Designing a minibinder against L-fuculose-phosphate aldolase

A phenylalanine lies on a helix of L-fuculose-phosphate aldolase from Gammaproteobacteria, an aromatic ring in a site otherwise rich in acidic residues. This enzyme is our target, and the binder is a helical protein of 85 residues. All structures and binding outcomes here are computed, not measured.

Target sequence: MSKQRFSAARRELCETLHALADARLSPGSTGNASVRVDGGLLISPTGAVCSQIQPADVVFIDSEGAPEAGALKPSSEWHMHFALYCERPEIGGIVHCHSRYATTLACLRKSIPAYHYMIAMAGGDSIRLADYATFGTEALAEAVVNALKDRKACLMANHGQIALGATSEQALALAIQVEDLAAGYYQCLTLGEPSLLTREEMAEVLEKFSGYGQQPGQHT

Starting binder: MSEEEERFRFRLRMYAYLRRRFVRRVARALRRGNFEAIPRIKEEFIETVAATLDGDEAEMVLENLDFIEEEVEEEEEEEEEEEER

Predicted structure:
């Protein structure tokens, strides 16, 4: 039997894609995810149904961008993932999806303010909105990189959301939290204007989160 | 190709991306008169290159910043032409 490279990372990414589908964040064939590996990255294939992906289906992208013999075509959005891995050496996983509430707010071109203290899980006092650009372009990658400065997640105008982590599992956990926060903010807006936490209140939360629940060696 | 050579080539591709990104950011800052942003842009580039390349590779690149500055001047001219169109 032939053995594909990065078997552990392939299983990790596959499990992340299955969990993305299980969390109902990838209707149909939407959404993509990636992990950093030695000498490249692994990414979901284009047109993937996340619940059906097998470890052999994920695509290794090297310095030349050439797929291995028999490999599927990578997600058309792989350049955005590559840009983020270049800009953020600390991340090992990325999740992008068109989850319902995050996408709804993104289509309204709204960011998510500090209406809930858990916004701090995205690395700051807001979840920013990246400017609109056509999928698969350098302009979109730049807009997302800019919106993610000092953040772990952002919305993408008229598109969806993207979340970063030290692993793809952590990136997925954050994407789930972003969707939940988006749903809560949406509900607040249907009832009125939420009272926001102050900059000082959010700074205190961020300080507590820097040490919260971490074991030595588990930093993001 | 060996696995070590493969990793080296990937580091070079990441560096090529970072260099183009740096050149674009500096050129935009110069065109907009936002000179105060340039030291921060440079610091971010240096830190990211150091985290991406091996130590000797990073030192060689950073010792040759003058060649990058020439690319910034070329990029500034190209962006000015595109904006006027």
């Amino acid at each position: 039997m032939s053995k594909q490279r990065f078997s552990a990372a392939r299983r990790e990414l596959c499990e992340t894609l299955h969990a993305l589908a299980d969390a109902r964040l990838s209707p149909g064939s939407t959404g993509n995810a990636s992990v950093r590996v030695d000498g490249g990255l692994l990414i979901s294939p284009t047109g993937a149904v996340c619940s059906q992906i097998q470890p052999a289906d994920v695509v290794f992208i090297d310095s030349e961008g050439a797929p291995e013999a028999g490999a599927l075509k990578p997600s058309s959005e792989w350049h955005m993932h590559f840009a983020l891995y270049c800009e953020r050496p600390e991340i090992g996983g990325i999740v992008h999806c068109h989850s319902r509430y995050a996408t709804t707010l993104a289509c309204l071109r709204k960011s998510i303010p500090a209406y809930h203290y858990m916004i701090a899980m995205a690395g700051g006092d807001s979840i920013r909105l990246a400017d609109y650009a056509t999928f698969g372009t350098e302009a979109l990658a730049e807009a997302v990189v800019n919106a993610l400065k000092d953040r772990k997640a952002c919305l993408m105008a008229n598109h969806g959301q993207i979340a970063l982590g030290a692993t793809s599992e952590q990136a997925l956990a954050l994407a789930i939290q972003v969707e939940d926060l988006a749903a809560g903010y949406y509900q607040c807006l249907t009832l009125g204007e939420p009272s926001l936490l102050t900059r000082e209140e959010m700074a205190e939360v961020l300080e507590k989160f820097s040490g919260y629940g971490q074991q030595p060696g588990q930093h993001t | 190709m060996s696995e070590e050579e493969e990793r080296f080539r990937f580091r070079l591709r990441m560096y090529a991306y970072l260099r183009r990104r740096f050149v674009r950011r500096v050129a935009r800052a110069l065109r907009r008169g936002n000179f105060e942003a340039i030291p921060r842009i440079k610091e971010e580039f240096i830190e990211t290159v150091a985290a991406t390349l091996d130590g000797d590779e990073a030192e060689m690149v950073l010792e040759n910043l003058d060649f990058i500055e020439e690319e910034v001047e070329e990029e500034e001219e190209e962006e000015e032409e595109e904006e006027e169109r």

The binder's first helix runs across that ring, the target's Phe82, while its second reaches the target's Pro89. Mutations always refer to the binder. Each variant is made from and compared with the working design, initially the starting binder, and its mutations are carried forward only if it does better.

It is through Arg7Tyr that the binder is first modified, and its predicted affinity falls sharply. Arg7 rests against the target's Asp38, whereas the variant has no reliable placement. A neutral ring probably suits this acidic loop less than arginine does.

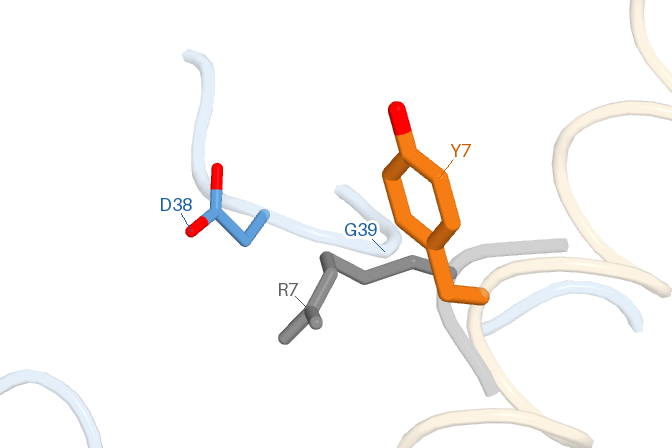
Arg7Tyr beside Asp38 and Gly39, with the old side chain gray, the new one orange and target residues blue. Throughout, dashed lines are the polar contacts of just the one model drawn; some don't hold up in repeat predictions, and the text doesn't count them.

In the event of Phe10Met with Leu18Ala, affinity is expected to decrease greatly. Phe10 covers the target's Gly39, Gly40, Asp62, Ser63 and Phe82, and Leu18 meets its Cys86 and Glu87. Glycines leave room for a broad ring, and either mutation could cost enough packing to explain the uncertain pose.

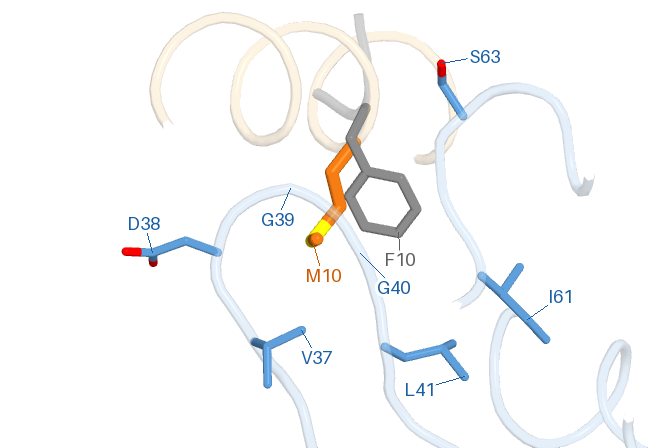
Phe10Met, overlaid on the earlier pose, near the target's Gly39, Gly40 and Ser63.

Note on Arg28Tyr: predicted binding goes far down. Arg28 forms a salt bridge with the target's Glu142, which tyrosine cannot do. No dependable complex emerges, suggesting that this charge pair matters.

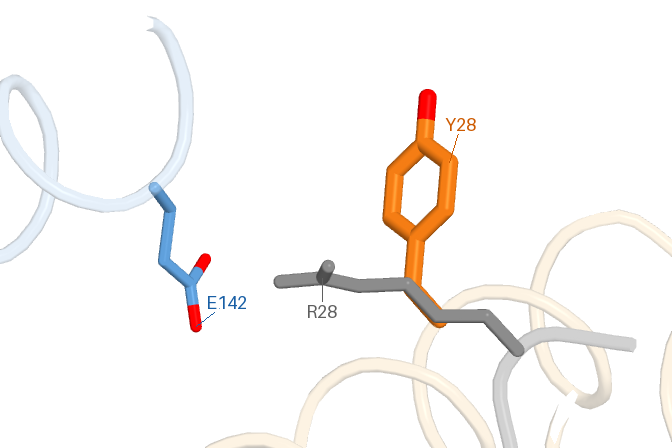
Arg28Tyr beside the target's Glu142.

Introduced together, Arg9Tyr, Phe10Gln, Arg13Ala and Arg28His give a modelled affinity that is severely compromised. Arg9 only grazes the target's Ser63, but the other mutations remove the Phe10 ring, Arg13's hydrogen bond to the Ser63 backbone and the arginine paired with Glu142. The pose is unresolved, and no single cause can be isolated.

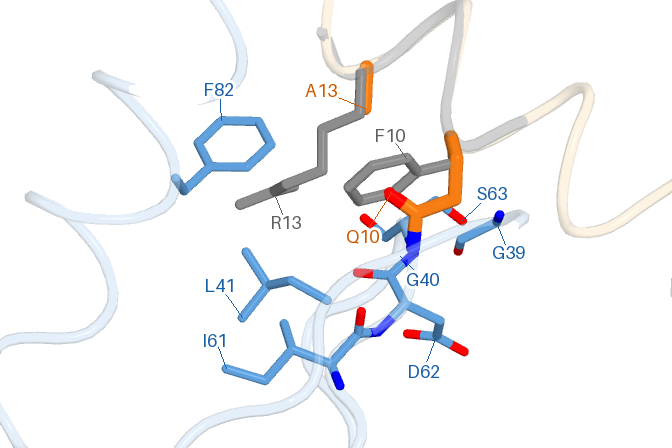
Phe10Gln and Arg13Ala, overlaid on the earlier pose, near the target's Gly39, Ser63 and Phe82.

With Glu6Gln and Arg13Met the binder is modified again, and its predicted affinity rises. Position 6 trades a salt bridge with the target's Arg5 for light contact with Arg5, Gly39, Phe60 and Asp62. Position 13 loses its hydrogen bond but still lies against the target's Ser63 and Phe82, and now reaches Trp78. Flexible, nonpolar methionine plausibly suits these rings, and neutral glutamine may sit more easily near Asp62; either could bring the gain. This becomes the working design.

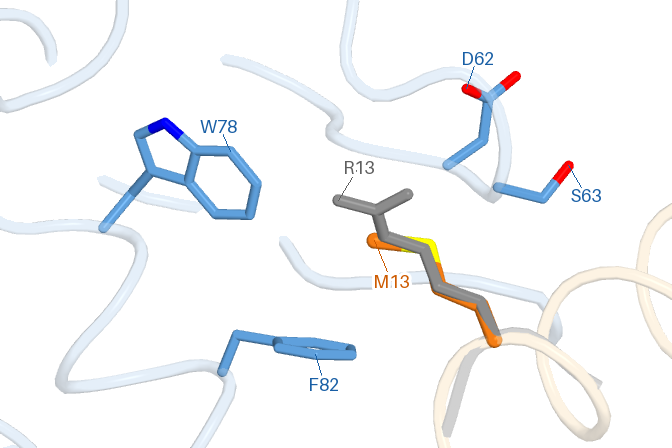
Arg13Met among the target's Asp62, Ser63, Trp78 and Phe82.

In the event of Gln6Leu, Met13Ile, Arg24Tyr and Ala51Ile, affinity will probably drop steeply. Gln6 and Arg24 make only glancing contacts, the latter with the target's Glu138, while Ala51 sits against its Pro89. Branched isoleucine may fit poorly at 13 or 51, but there is no trustworthy pose to check.

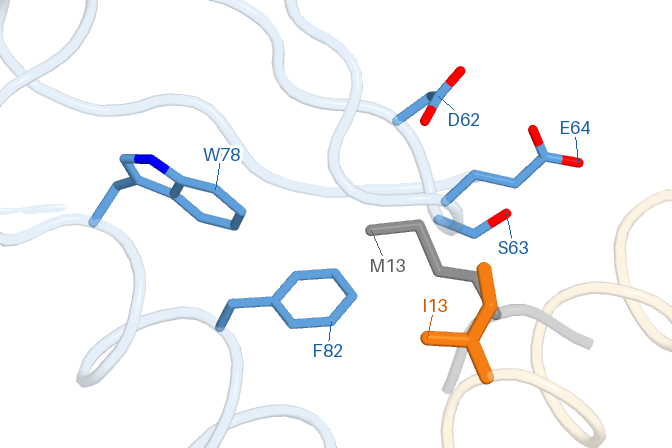
Met13Ile near the target's Ser63, Trp78 and Phe82.

Note on Tyr17Asn with Arg21Lys: computed binding goes down heavily. Tyr17 lies over the target's Phe82, Ala83 and Cys86 and hydrogen-bonds to Glu87. Arg21 forms salt bridges with the target's Glu87 and Glu142 and a hydrogen bond with Asn146. Asparagine covers less surface, and lysine keeps the charge without arginine's forked array of donors, so either may explain the loss of a defined pose.

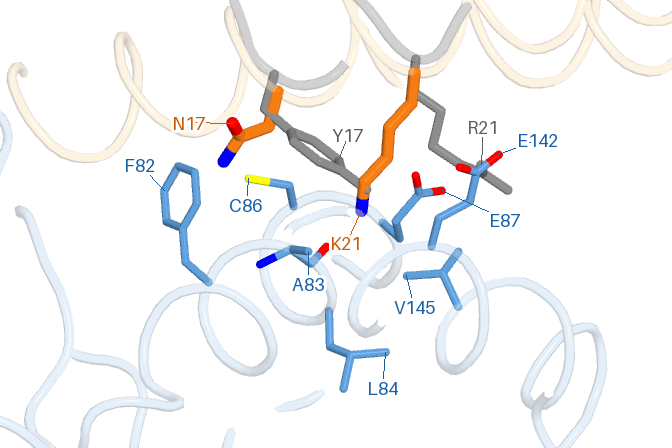
Tyr17Asn and Arg21Lys, overlaid on the earlier pose, near the target's Phe82, Glu87 and Glu142.

Introduced into the binder, Glu3Asp, Gln6Ala, Arg24Ala and Arg28Tyr give a much weaker predicted affinity. The shorter Asp3 loses Glu3's salt bridge to the target's Arg5, Ala6 merely brushes Gly39, and positions 24 and 28 lose hold of Glu138 and Glu142. The binder's Thr48 gains contact with the target's Glu87, apparently too little to offset losses at both ends of the first helix.

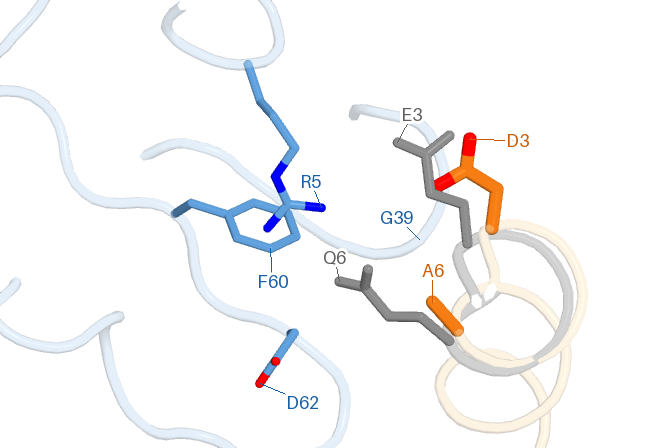
Gln6Ala and Glu3Asp near the target's Arg5, Gly39, Phe60 and Asp62.

Through Met1Tyr, Glu3Gly, Gln6Glu and Arg24Pro, the binder's modelled affinity falls a long way. Met1 hardly reaches the target's Glu64, and Glu6 simply restores the starting residue. Likelier reasons for the unsettled pose are that glycine removes the bridge to the target's Arg5 and that proline disrupts the first helix.

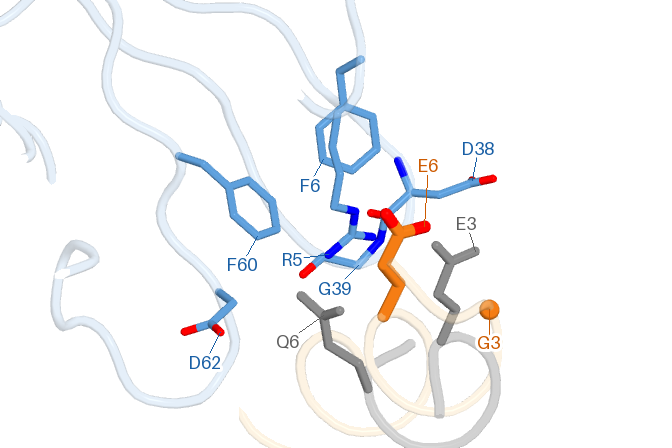
Gln6Glu and Glu3Gly, overlaid on the earlier pose, near the target's Arg5 and Asp62.

In the event of Arg21Glu, affinity is expected to decrease drastically. A negative charge replaces the positive one between the target's Glu87 and Glu142. Repulsion in place of attraction is the natural explanation for finding no convincing complex.

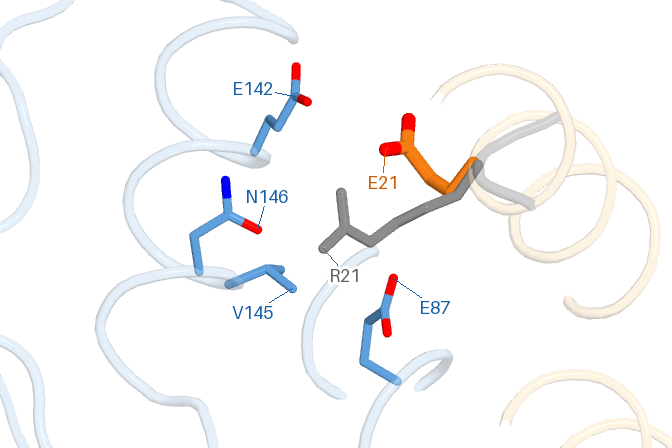
Arg21Glu, overlaid on the earlier pose, near the target's Glu87, Glu142 and Asn146.

Note on Leu18Trp with Ala51Glu: predicted binding goes far down. Leu18 touches the target's Cys86, and Ala51 its Pro89. Tryptophan may be too bulky, or glutamate unwelcome against a nonpolar ring; the variant's placement is too uncertain to say.

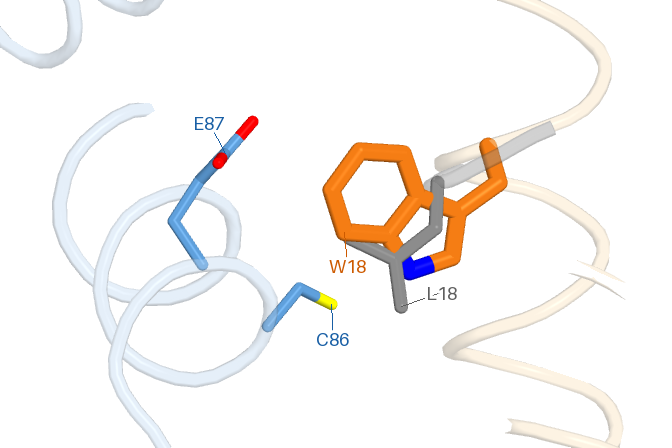
Leu18Trp beside the target's Cys86 and Glu87.

Introduced as a set, Arg7His, Met13Leu, Met14Leu and Arg21Asn leave computed affinity badly compromised, with no firm pose. The arginines facing the target's Asp38 and Glu87 are gone. Both methionines lie against its Phe82, with Met14 also on Cys86, and leucine may follow that surface less closely, although the lost charges could suffice.

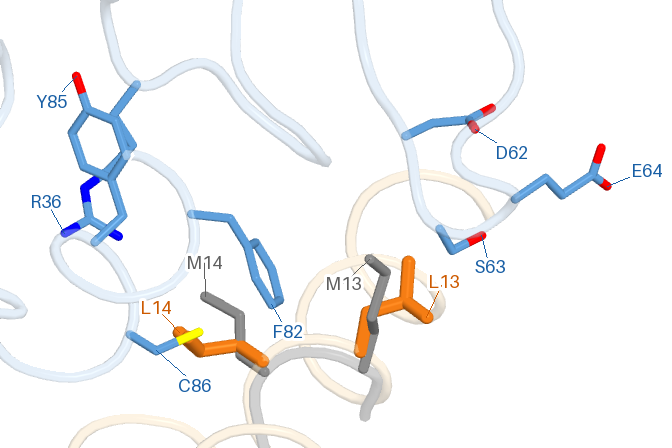
Met14Leu and Met13Leu, overlaid on the earlier pose, near the target's Ser63, Phe82 and Cys86.

It is through Gln6Trp and Met13Tyr that the binder next changes, and its predicted affinity plunges. Rigid rings replace flexible chains beside the target's Asp62 and between its Ser63, Trp78 and Phe82. Crowding is a reasonable guess, though no credible pose confirms it.

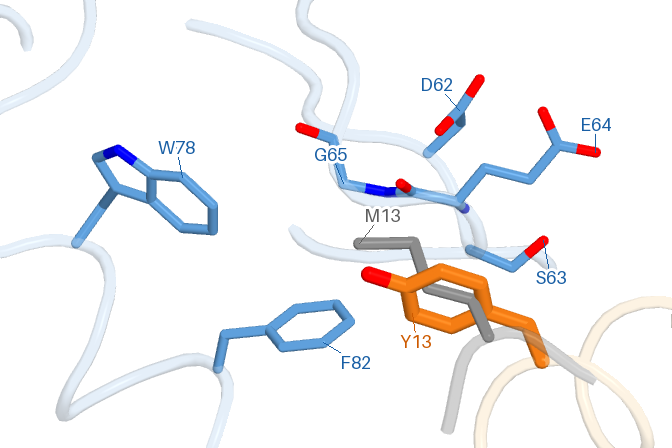
Met13Tyr near the target's Ser63, Trp78 and Phe82.

In the event of Glu3Lys, Arg9Asn, Met13Gln and Ala51Phe, affinity will probably decrease a great deal. Arg9 has little contact to lose, but lysine puts like charge where Glu3 pairs with the target's Arg5, glutamine brings polarity to its Phe82, and phenylalanine adds bulk at its Pro89. Any of these might leave the binder without a clear placement.

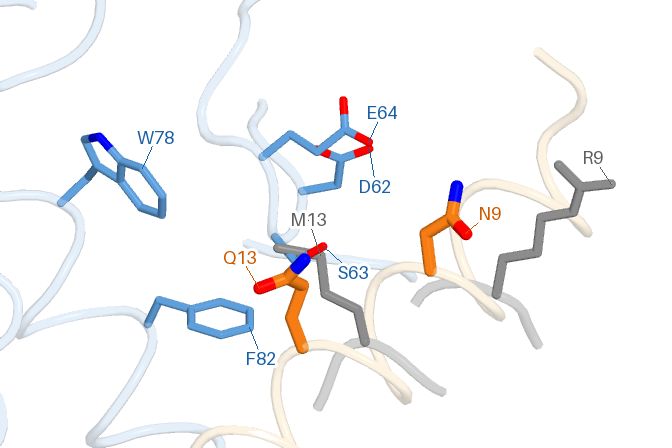
Met13Gln and Arg9Asn near the target's Ser63, Trp78 and Phe82.

Note on Tyr17Lys with Arg21Ser: modelled binding goes down sharply, and the pose is indeterminate. Lysine could in principle pair with the target's Glu87, but offers no ring to cover Phe82 and Cys86. Serine is uncharged and probably too short to reach Glu142.

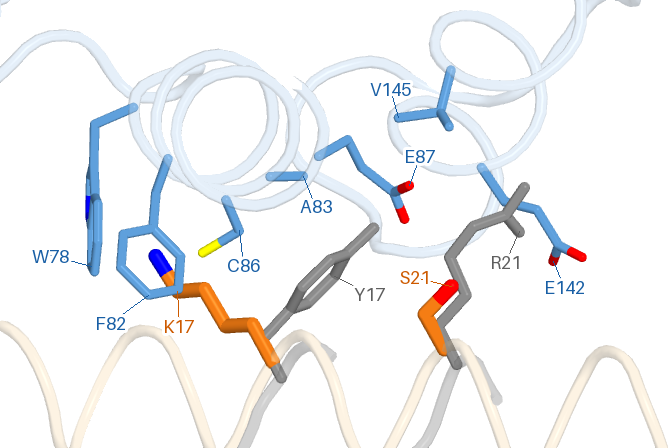
Tyr17Lys and Arg21Ser, overlaid on the earlier pose, near the target's Phe82, Glu87 and Glu142.

Introduced into the binder, Met14Leu and Tyr17Lys give a greatly reduced predicted affinity. Arg21 is retained this time, yet no reliable complex forms. This suggests that the packing of Met14, Tyr17 or both over the target's Phe82 and Cys86 matters in its own right.

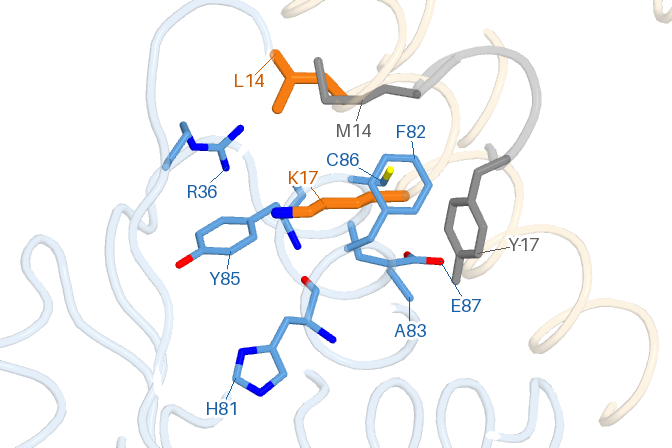
Tyr17Lys and Met14Leu, overlaid on the earlier pose, near the target's Phe82, Cys86 and Glu87.

Through Thr48Leu the binder is modified on its second helix, and its predicted affinity rises. Thr48 touches the target's Pro89; leucine keeps that contact and extends to Glu87. The longer nonpolar chain probably buries more surface, and it also favors a helix more than threonine does. This becomes the working design.

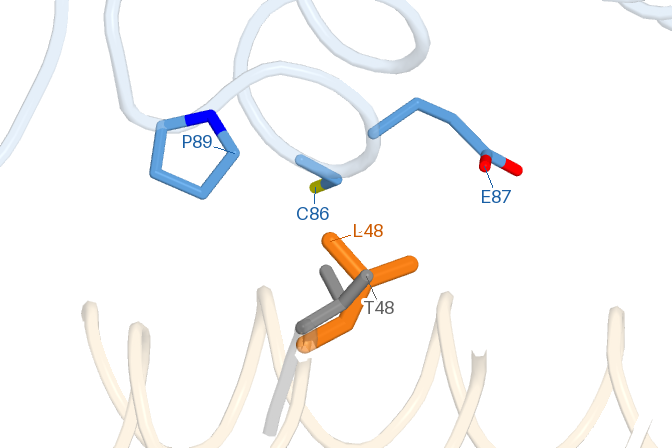
Thr48Leu beside the target's Cys86, Glu87 and Pro89.

In the event of Val26Ala, Glu47Asp, Thr52Asn and Glu78Arg, affinity is expected to increase. None of the old residues makes lasting contact with the target, and of the new ones only Asn52 does, hydrogen-bonding to the backbone of Cys86. Elsewhere, the binder's Gln6 gains a hydrogen bond to the target's Asp62, and Met13 exchanges contact with Trp78 for Glu64. Asn52 offers the most direct explanation, but it is not tested alone. All four mutations are kept.

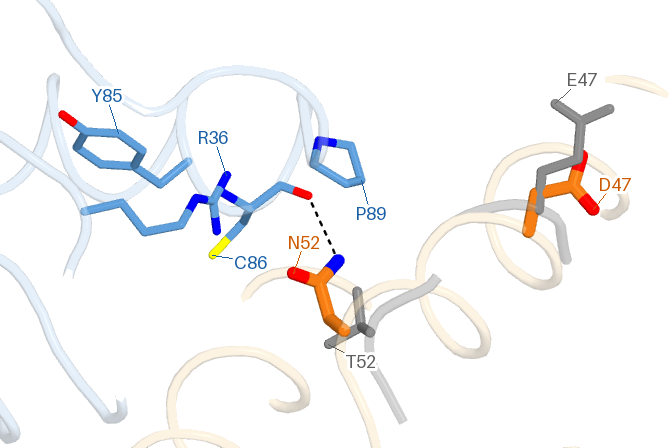
Thr52Asn and Glu47Asp near the target's Arg36, Tyr85, Cys86 and Pro89.

This last variant is the best overall, with a confidently modelled interface and far stronger predicted binding than the start. It carries Glu6Gln, Arg13Met, Val26Ala, Glu47Asp, Thr48Leu, Thr52Asn and Glu78Arg.

Final binder: MSEEEQRFRFRLMMYAYLRRRFVRRAARALRRGNFEAIPRIKEEFIDLVAANLDGDEAEMVLENLDFIEEEVEEEEEREEEEEER

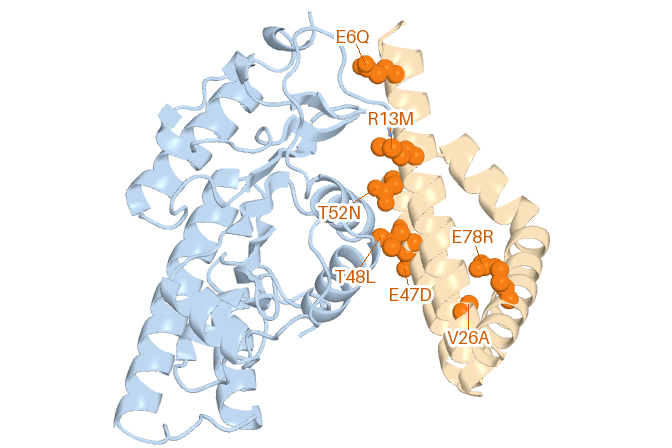
The final complex, with the target pale blue, the binder pale orange and side chains that differ from the start as orange spheres.

For this target, the predictions favor a nonpolar center, with the binder's Phe10, Met13, Met14, Tyr17 and Leu18 covering the target's glycine turn, Phe82 and Cys86. Around it they favor complementary charges: the binder's Arg7 at Asp38, Arg21 at Glu87 and Glu142, Arg28 at Glu142, and Glu3 at Arg5. In the final model, the binder's Arg20 and Arg24 also pair with Glu138, and its Glu44 with Lys149. Leucine is preferred to threonine at binder position 48, and the best design has a small residue at 51 and hydrogen-bonding amides at 6 and 52.

The clearest things to avoid are an acid at binder position 21 and tyrosine in place of Arg7 or Arg28. With less certainty, since these mutations come in groups, the predictions also discourage removing the rings at 10 and 17, putting branched or aromatic side chains at 13, enlarging position 51 and placing proline within the first helix.